# Designing a helical minibinder against YbeY

The target was YbeY from Gemmatimonadetes, an endoribonuclease of a family involved in ribosomal RNA maturation. The site spanned several strands, a helix and a loop, mixing hydrophobic and charged side chains.

Target sequence: MTEPVPPEIRIDFPSGEDDGWRGPSEAELKAAARAALRTGRTERTERAGRAGRAPGADASAGHAGGGGAELSIAFLPPESMRALNRDYHGVDDLTDVLAFGLGEDPLVGDIYISPEAAEASARELGLDPREEVLRLLIHGVLHLLGHDHPEGEARYASPMFELQEQLLARLLAEFRGRA

Starting binder, 75 residues: MKKKKKKIKKFLKKLVRKILKIIDKIFDEIRKKYKGKTSDDTKKFLSFLYNIYIELRVAIIRLFFKALIKAFSSR

In silico complex, binder last:
């Protein structure tokens, strides 16, 4: 079976759709989330297969190449991000994105991104803030799918980081080809 | 018993999913009535509505996961 249930991806912008928003478009955000779901599930299943049994794969209604998803993506001010992070310690070492898993069959989760933090990081690193938002979204989806990385600088050599950056690079090439 | 706690945890996650979905649908239905309208009053109303919606959604997430951590010692 090669036709999974389409993911339901909701994206909420701070002041209505696109008004004052200078990050990626809704279409670009949905494309990034769908790509991360698709590739992240495939890589998760292949890694589990190489390590032996696929833990929890047979308990899922949807697994390798299938299954629905319900994602809610919203952009929060720094105060709200800090409050969430303090309460839960975050799923990763990035305080500019937080992912909260609410279900696995189908995958259900919330992803919260600080556009202010993304802009600051992009400026510090000489990167496009739009690209940084997409990176954070991909990162959040991969975490919901069970990918993980070490803390600190070791994360840049992790398989999750490599997958994240490969996904981002392909998406950016696609977006430029469509523009 | 630990098996009973896992059942309750799964049930609570399902309940929160339903609550969030209802809130999302209500917000979506209100916003869709104003799709394409660009008056200053409409923009102010949608911004006010968004702020209420997102604060409520975040509060529910915080309450649920705080309660889950406290009840199940999942640190």
């Amino acid at each position: 079976m090669t036709e999974p249930v389409p993911p339901e991806i909701r994206i909420d912008f701070p002041s209505g759709e696109d008004d004052g928003w200078r990050g990626p478009s809704e279409a670009e955000l949905k494309a990034a989330a769908r790509a991360a779901l698709r590739t992240g599930r495939t890589e998760r299943t292949e890694r589990a297969g190489r390590a032996g049994r696929a833990p929890g794969a047979d308990a899922s209604a949807g697994h390798a190449g299938g299954g629905g998803a319900e994602l809610s993506i919203a952009f929060l001010p720094p105060e709200s991000m800090r409050a969430l992070n303090r309460d839960y310690h975050g799923v990763d070492d990035l305080t500019d994105v937080l992912a909260f898993g609410l279900g696995e069959d189908p995958l259900v989760g919330d992803i919260y991104i600080s556009p202010e933090a993304a802009e600051a990081s992009a400026r510090e690193l000489g990167l496009d803030p739009r690209e940084e938002v997409l990176r954070l979204l991909i990162h959040g989806v991969l975490h919901l799918l069970g990918h993980d990385h070490p803390e600190g600088e070791a994360r840049y050599a992790s398989p999750m980081f490599e997958l994240q950056e490969q996904l981002l690079a392909r998406l950016l090439a696609e977006f430029r080809g469509r523009a | 018993m630990k098996k009973k706690k896992k059942k309750i945890k799964k049930f609570l996650k399902k309940l929160v999913r339903k609550i969030l979905k209802i809130i999302d649908k209500i917000f979506d239905e209100i916003r869709k009535k104003y799709k394409g309208k660009t008056s200053d009053d409409t923009k102010k109303f949608l911004s006010f509505l968004y702020n209420i919606y997102i604060e409520l959604r975040v509060a529910i997430i915080r309450l649920f996961f705080k309660a889950l951590i406290k009840a199940f010692s999942s640190r």

Nothing was measured in a laboratory; all structures and outcomes were computed. Each trial made substitutions in the running best binder and was compared with it.

## Trial 1: Asn24 and Met28

With asparagine in place of Asp24 and methionine in place of Asp28, the binder ranked lower. Both first-helix aspartates had formed salt bridges with target Arg10. Their neutral replacements merely packed against it, so lost charge pairing was the likely cost. The starting design remained the running best.

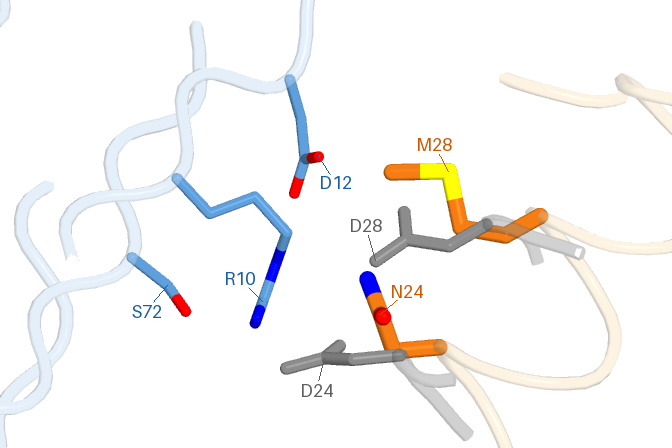
Asn24 and Met28 near target Arg10, Asp12 and Ser72, with old side chains gray, new ones orange and target residues blue. Each close-up shows one of several predicted models, with close polar atoms joined by dashes; some don't hold up in repeat predictions, and the text doesn't count them.

## Trial 2: Tyr13, Gln50 and Leu65

Tyrosine in place of Lys13, glutamine in place of Tyr50 and leucine in place of Phe65 left the ranking about level. Tyr13 still touched target Leu102. In the second helix, Gln50 traded ring packing for hydrogen bonds to target Asp12 and the Phe13 backbone, while Leu65 lost contact with target Leu102. Gains and losses may have cancelled, and nothing was kept.

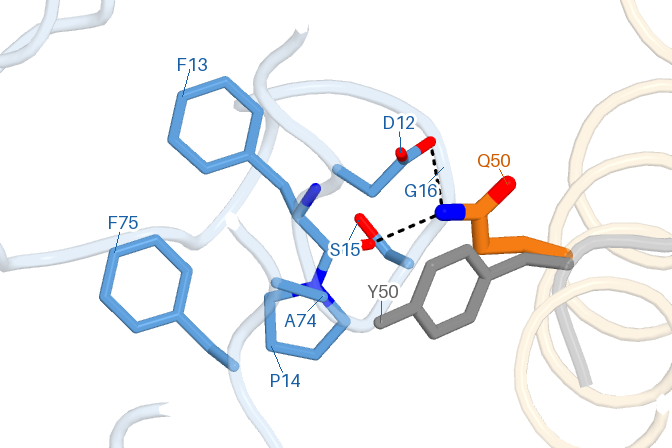
Glutamine in place of Tyr50, beside target Asp12 through Gly16.

## Trial 3: Trp17, Trp50 and Lys62

Tryptophan in place of both Arg17 and Tyr50, with lysine in place of Arg62, was predicted to destabilize the complex. Trp50 kept the tyrosine's partners, and Lys62 kept the salt bridge to target Asp87. However, the binder shifted, Trp17 lacked the arginine's contact with target Leu102, and binder Val58 left target Leu76. The bulky rings may have disturbed the fit; the set was dropped.

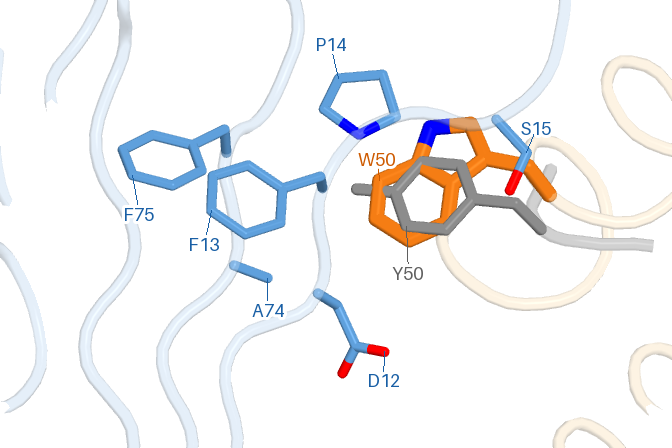
Tryptophan in place of Tyr50, near target Asp12, Phe13 and Pro14.

## Trial 4: Ser28, Val50 and Tyr64

Serine in place of Asp28, valine in place of Tyr50 and tyrosine in place of Phe64 ranked worse and were discarded. Ser28 gave up the salt bridge to target Arg10, Val50 only grazed target Asp12 and Phe13, and Tyr64 lost hold of target Leu102. Any of these losses could have contributed.

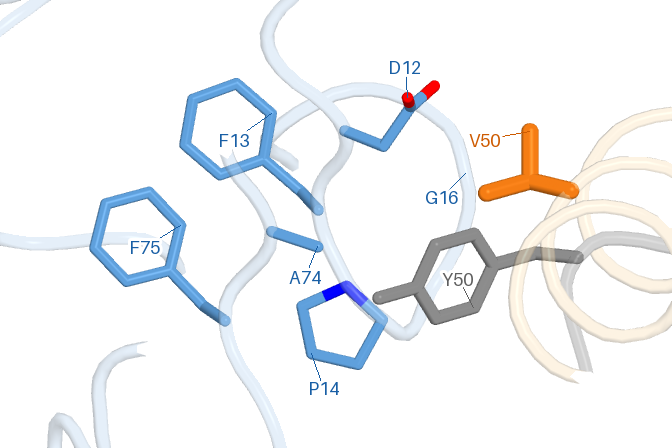
Valine in place of Tyr50, near target Asp12, Phe13 and Pro14.

## Trial 5: Ala16, Ser59 and Tyr64

Alanine in place of Val16, serine in place of Ala59 and tyrosine in place of Phe64 were expected to enhance affinity. Ala16 settled against target Leu102, which valine had only brushed, while Ser59 made no lasting contact. Tyr64 both packed on Leu102 and hydrogen-bonded to its backbone. It had done neither in trial 4, suggesting that its fit depended on other residues. Binder Arg17 also gained a salt bridge to target Glu70. This became the running best.

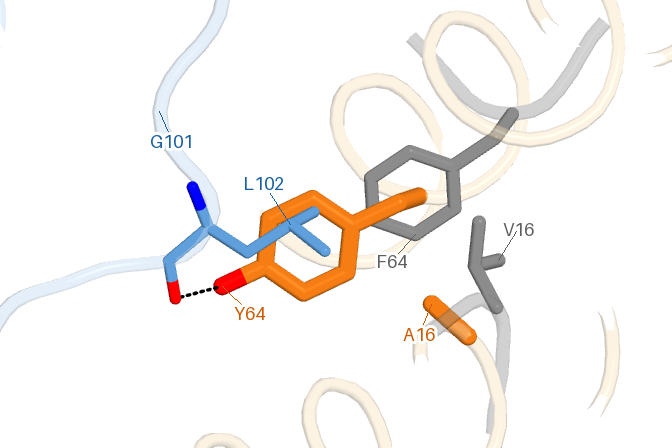
Tyrosine in place of Phe64 and alanine in place of Val16, near target Gly101 and Leu102.

## Trial 6: Asn50, Tyr57 and Arg61

The design ranked far lower with asparagine in place of Tyr50, tyrosine in place of Arg57 and arginine in place of Ile61. It could not be placed reliably on the target and was dropped. Arg57 had paired with target Asp110, and Ile61 had packed on target Phe100. Removing that salt bridge while putting charge on a hydrophobic surface plausibly hurt, as might losing Tyr50's packing.

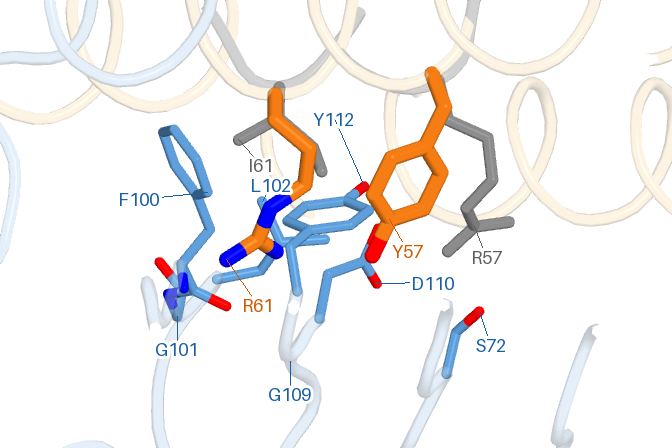
Arg61 and Tyr57, overlaid on the earlier pose, near target Phe100, Asp110 and Tyr112.

## Trial 7: His38 and Lys62

Histidine in place of Thr38 and lysine in place of Arg62 were predicted to stabilize the complex. Loop position 38 had no persistent target contact either way. Arg62 had rested on target Asp87; in a shifted pose, Lys62 packed on target Tyr88 and hydrogen-bonded to its backbone. This lysine had also featured in the lower-ranked trial 3, so it was no guarantee of improvement. Both substitutions were carried forward.

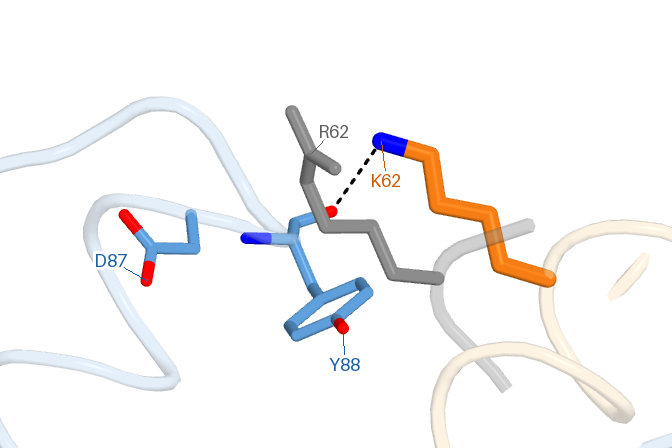
Lysine in place of Arg62, beside target Asp87 and Tyr88.

## Trial 8: Ser36, Ala58 and Leu69

Serine in place of Gly36, alanine in place of Val58 and leucine in place of Ile69 ranked much worse. Val58 had packed on target Tyr88, Phe100 and Tyr112, but alanine reached only Phe100, probably underfilling this aromatic patch. Leu69 and loop residue Ser36 also lost their predecessors' contacts. None was retained.

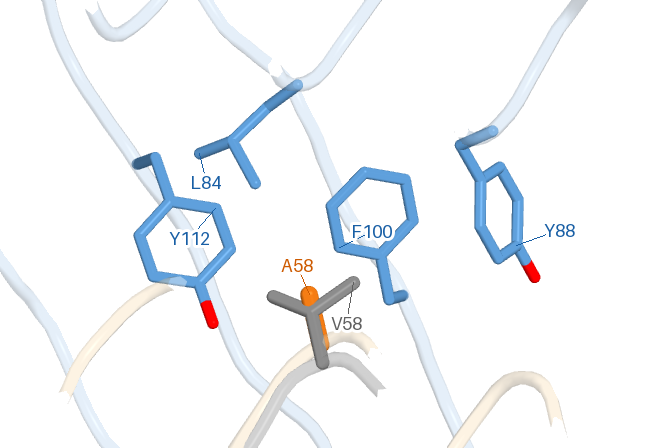
Alanine in place of Val58, among target Leu84, Tyr88, Phe100 and Tyr112.

## Trial 9: Val16, Lys72 and Phe73

Valine in place of Ala16, lysine in place of Phe72 and phenylalanine in place of Ser73 were expected to reduce affinity sharply. Near the binder's tail, Phe72 had packed on target Val97, His139 and His143, and Ser73 had hydrogen-bonded to target Asp96. Neither replacement stayed engaged, which apparently outweighed Val16's packing on target Leu102. The running best stood.

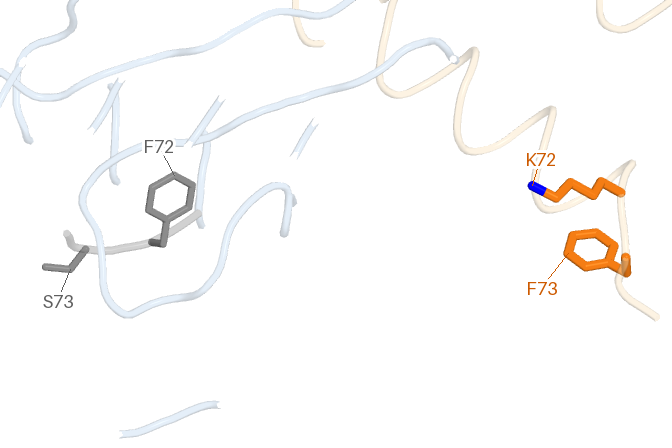
Lys72 and Phe73, with the old binder overlaid on the new pose and no target residue near enough to draw.

## Trial 10: Phe61 and Tyr71

Phenylalanine in place of Ile61 and tyrosine in place of Ala71 made little difference to the ranking and were not kept. Phe61 preserved the isoleucine's contacts and added target Gly109, suggesting room for a larger hydrophobic group. Tyr71 lost the alanine's packing on target His89 and Thr95.

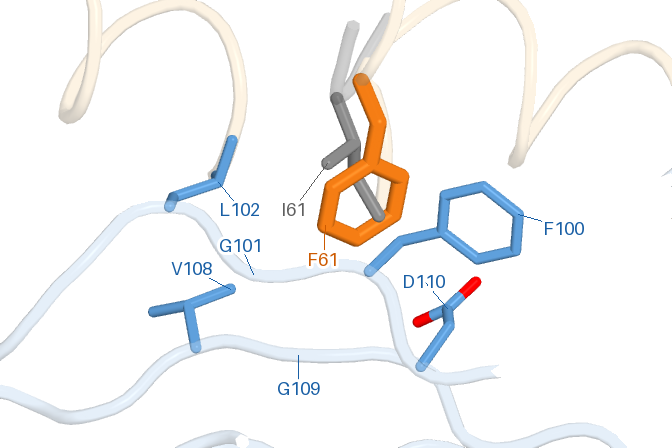
Phenylalanine in place of Ile61, near target Phe100, Leu102, Gly109 and Asp110.

## Trial 11: Leu54 and Ile73

With leucine in place of Ile54 and isoleucine in place of Ser73, the binder ranked far worse. Position 54 moved from target Leu84 and Tyr112 to Leu76, and Ile73 lacked the serine's hydrogen bond to target Asp96. Binder Val58 also slid off target Tyr88 and Phe100, a plausible source of the drop. Both substitutions were discarded.

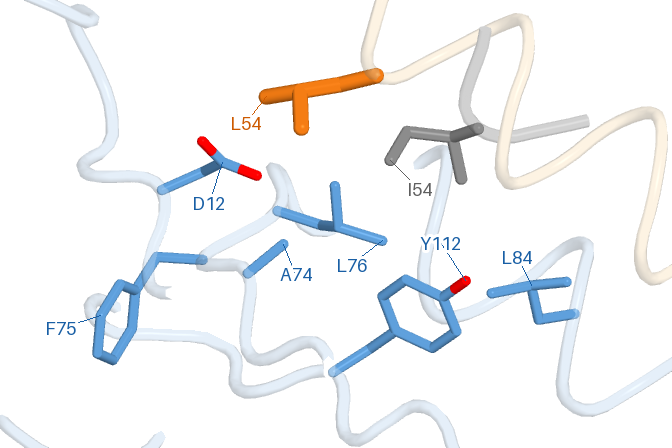
Leucine in place of Ile54, near target Leu76, Leu84 and Tyr112.

## Trial 12: Leu16, Ala55 and Val62

Leucine in place of Ala16, alanine in place of Glu55 and valine in place of Lys62 were predicted to destabilize the complex greatly. Leu16 packed on target Leu102, and Ala55 removed a negative charge near target Asp87. But Val62 touched Asp87 instead of Tyr88, and binder Lys13 lost its hydrogen bonds to the backbone of target Glu104 and Pro106. Those losses seemingly dominated, and the set was dropped.

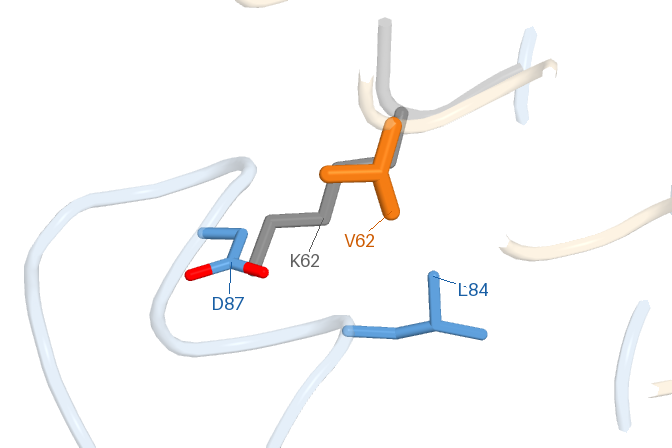
Valine in place of Lys62, near target Leu84 and Asp87, with the old binder overlaid on the new pose.

## Trial 13: Tyr24 and Lys31

Tyrosine in place of Asp24 and lysine in place of Arg31 ranked lower and were not adopted. Local contacts did not explain this: Tyr24 added a hydrogen bond to target Asp110, and Lys31 preserved the salt bridge to target Asp12. The pose shifted, however, possibly at a cost, since binder Lys13 and Arg17 left target Pro106.

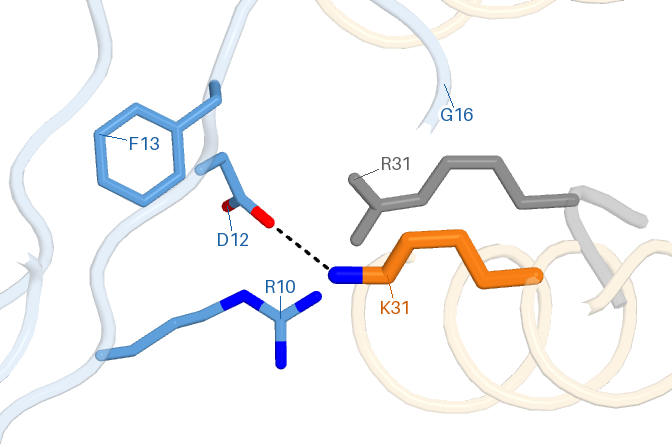
Lysine in place of Arg31, beside target Arg10 and Asp12.

## Trial 14: Val54, Met62 and Gln65

Valine in place of Ile54, methionine in place of Lys62 and glutamine in place of Phe65 ranked higher. Val54 kept target Tyr112 and exchanged Leu84 for Leu76. Met62 gave up a hydrogen bond but packed on both target Tyr88 and Phe100, as suits a flexible hydrophobic chain. Gln65 hydrogen-bonded to the backbone of target Gly101, whereas Phe65 had by then lost steady contact. Together these gains apparently outweighed lost tail contacts, giving a new running best.

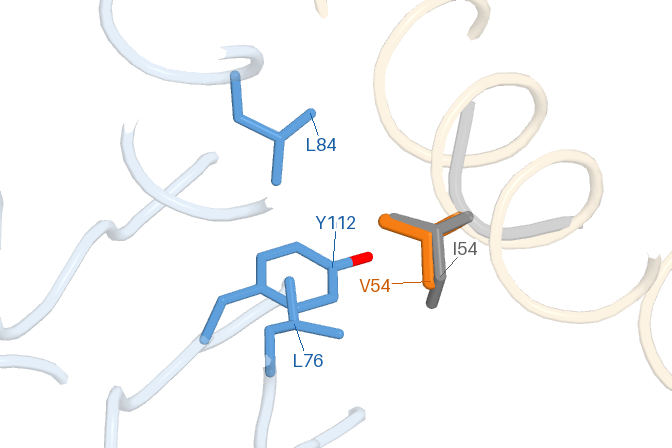
Valine in place of Ile54, near target Leu76, Leu84 and Tyr112.

## Trial 15: Val23 and Asp51

Valine in place of Ile23 and aspartate in place of Asn51 left the ranking essentially unchanged. Position 23 stayed out of the interface. Asp51 hydrogen-bonded to target Ser80, which asparagine had scarcely touched, but this brought no evident benefit. Neither was kept.

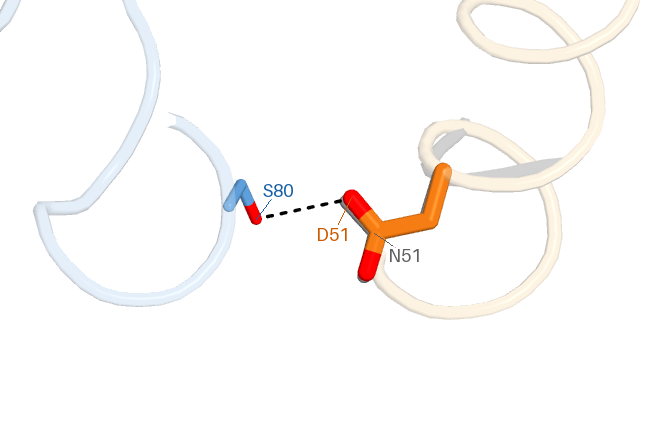
Aspartate in place of Asn51, beside target Ser80.

## The overall best design

The design from trial 14 ranked far higher than the start and had a confidently predicted interface. It carried Ala16, His38, Val54, Ser59, Met62, Tyr64 and Gln65.

Final sequence: MKKKKKKIKKFLKKLARKILKIIDKIFDEIRKKYKGKHSDDTKKFLSFLYNIYVELRVSIIMLYQKALIKAFSSR

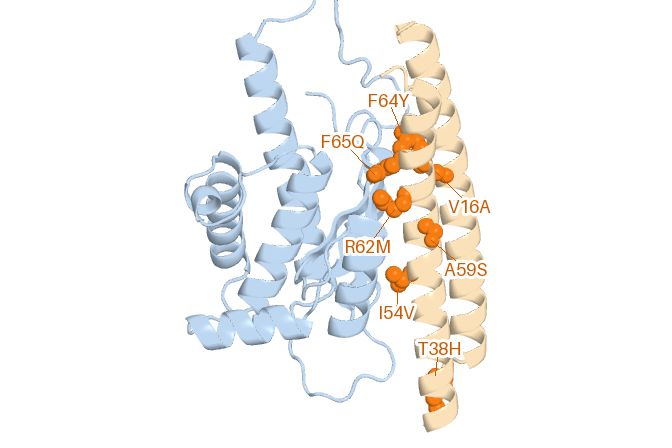
The final complex, with the target pale blue, the binder pale orange and side chains that differ from the start as orange spheres.

## What this target wants from a binder

Substitutions always came in groups, so preferences at single positions remain inferences. The predictions favored a hydrophobic center on the binder's second helix: Val54, Val58, Ile61 and Met62 covering target Leu76, Leu84, Tyr88, Phe100 and Tyr112. Phenylalanine also appeared tolerable at 61.

Along the edge, they favored a small Ala16 against target Leu102, with hydrogen-bond donors Lys13, Tyr64 and Gln65 reaching the target backbone from Gly101 to Pro106. Binder Tyr50 engaged target Asp12. Complementary charges completed the interface: binder Arg57 with target Asp110, Arg17 and Lys21 with Glu70, Arg31 with Asp12, and Asp28 with Arg10.

The predictions argued against neutralizing the binder's acids near target Arg10, shrinking Val58, or replacing Arg57 while charging position 61. Designs with bulky hydrophobic residues at 73 also fared poorly, although the final interface did not involve the tail. New contacts alone were a poor guide, since several lower-ranked designs gained them while losing others as the pose shifted.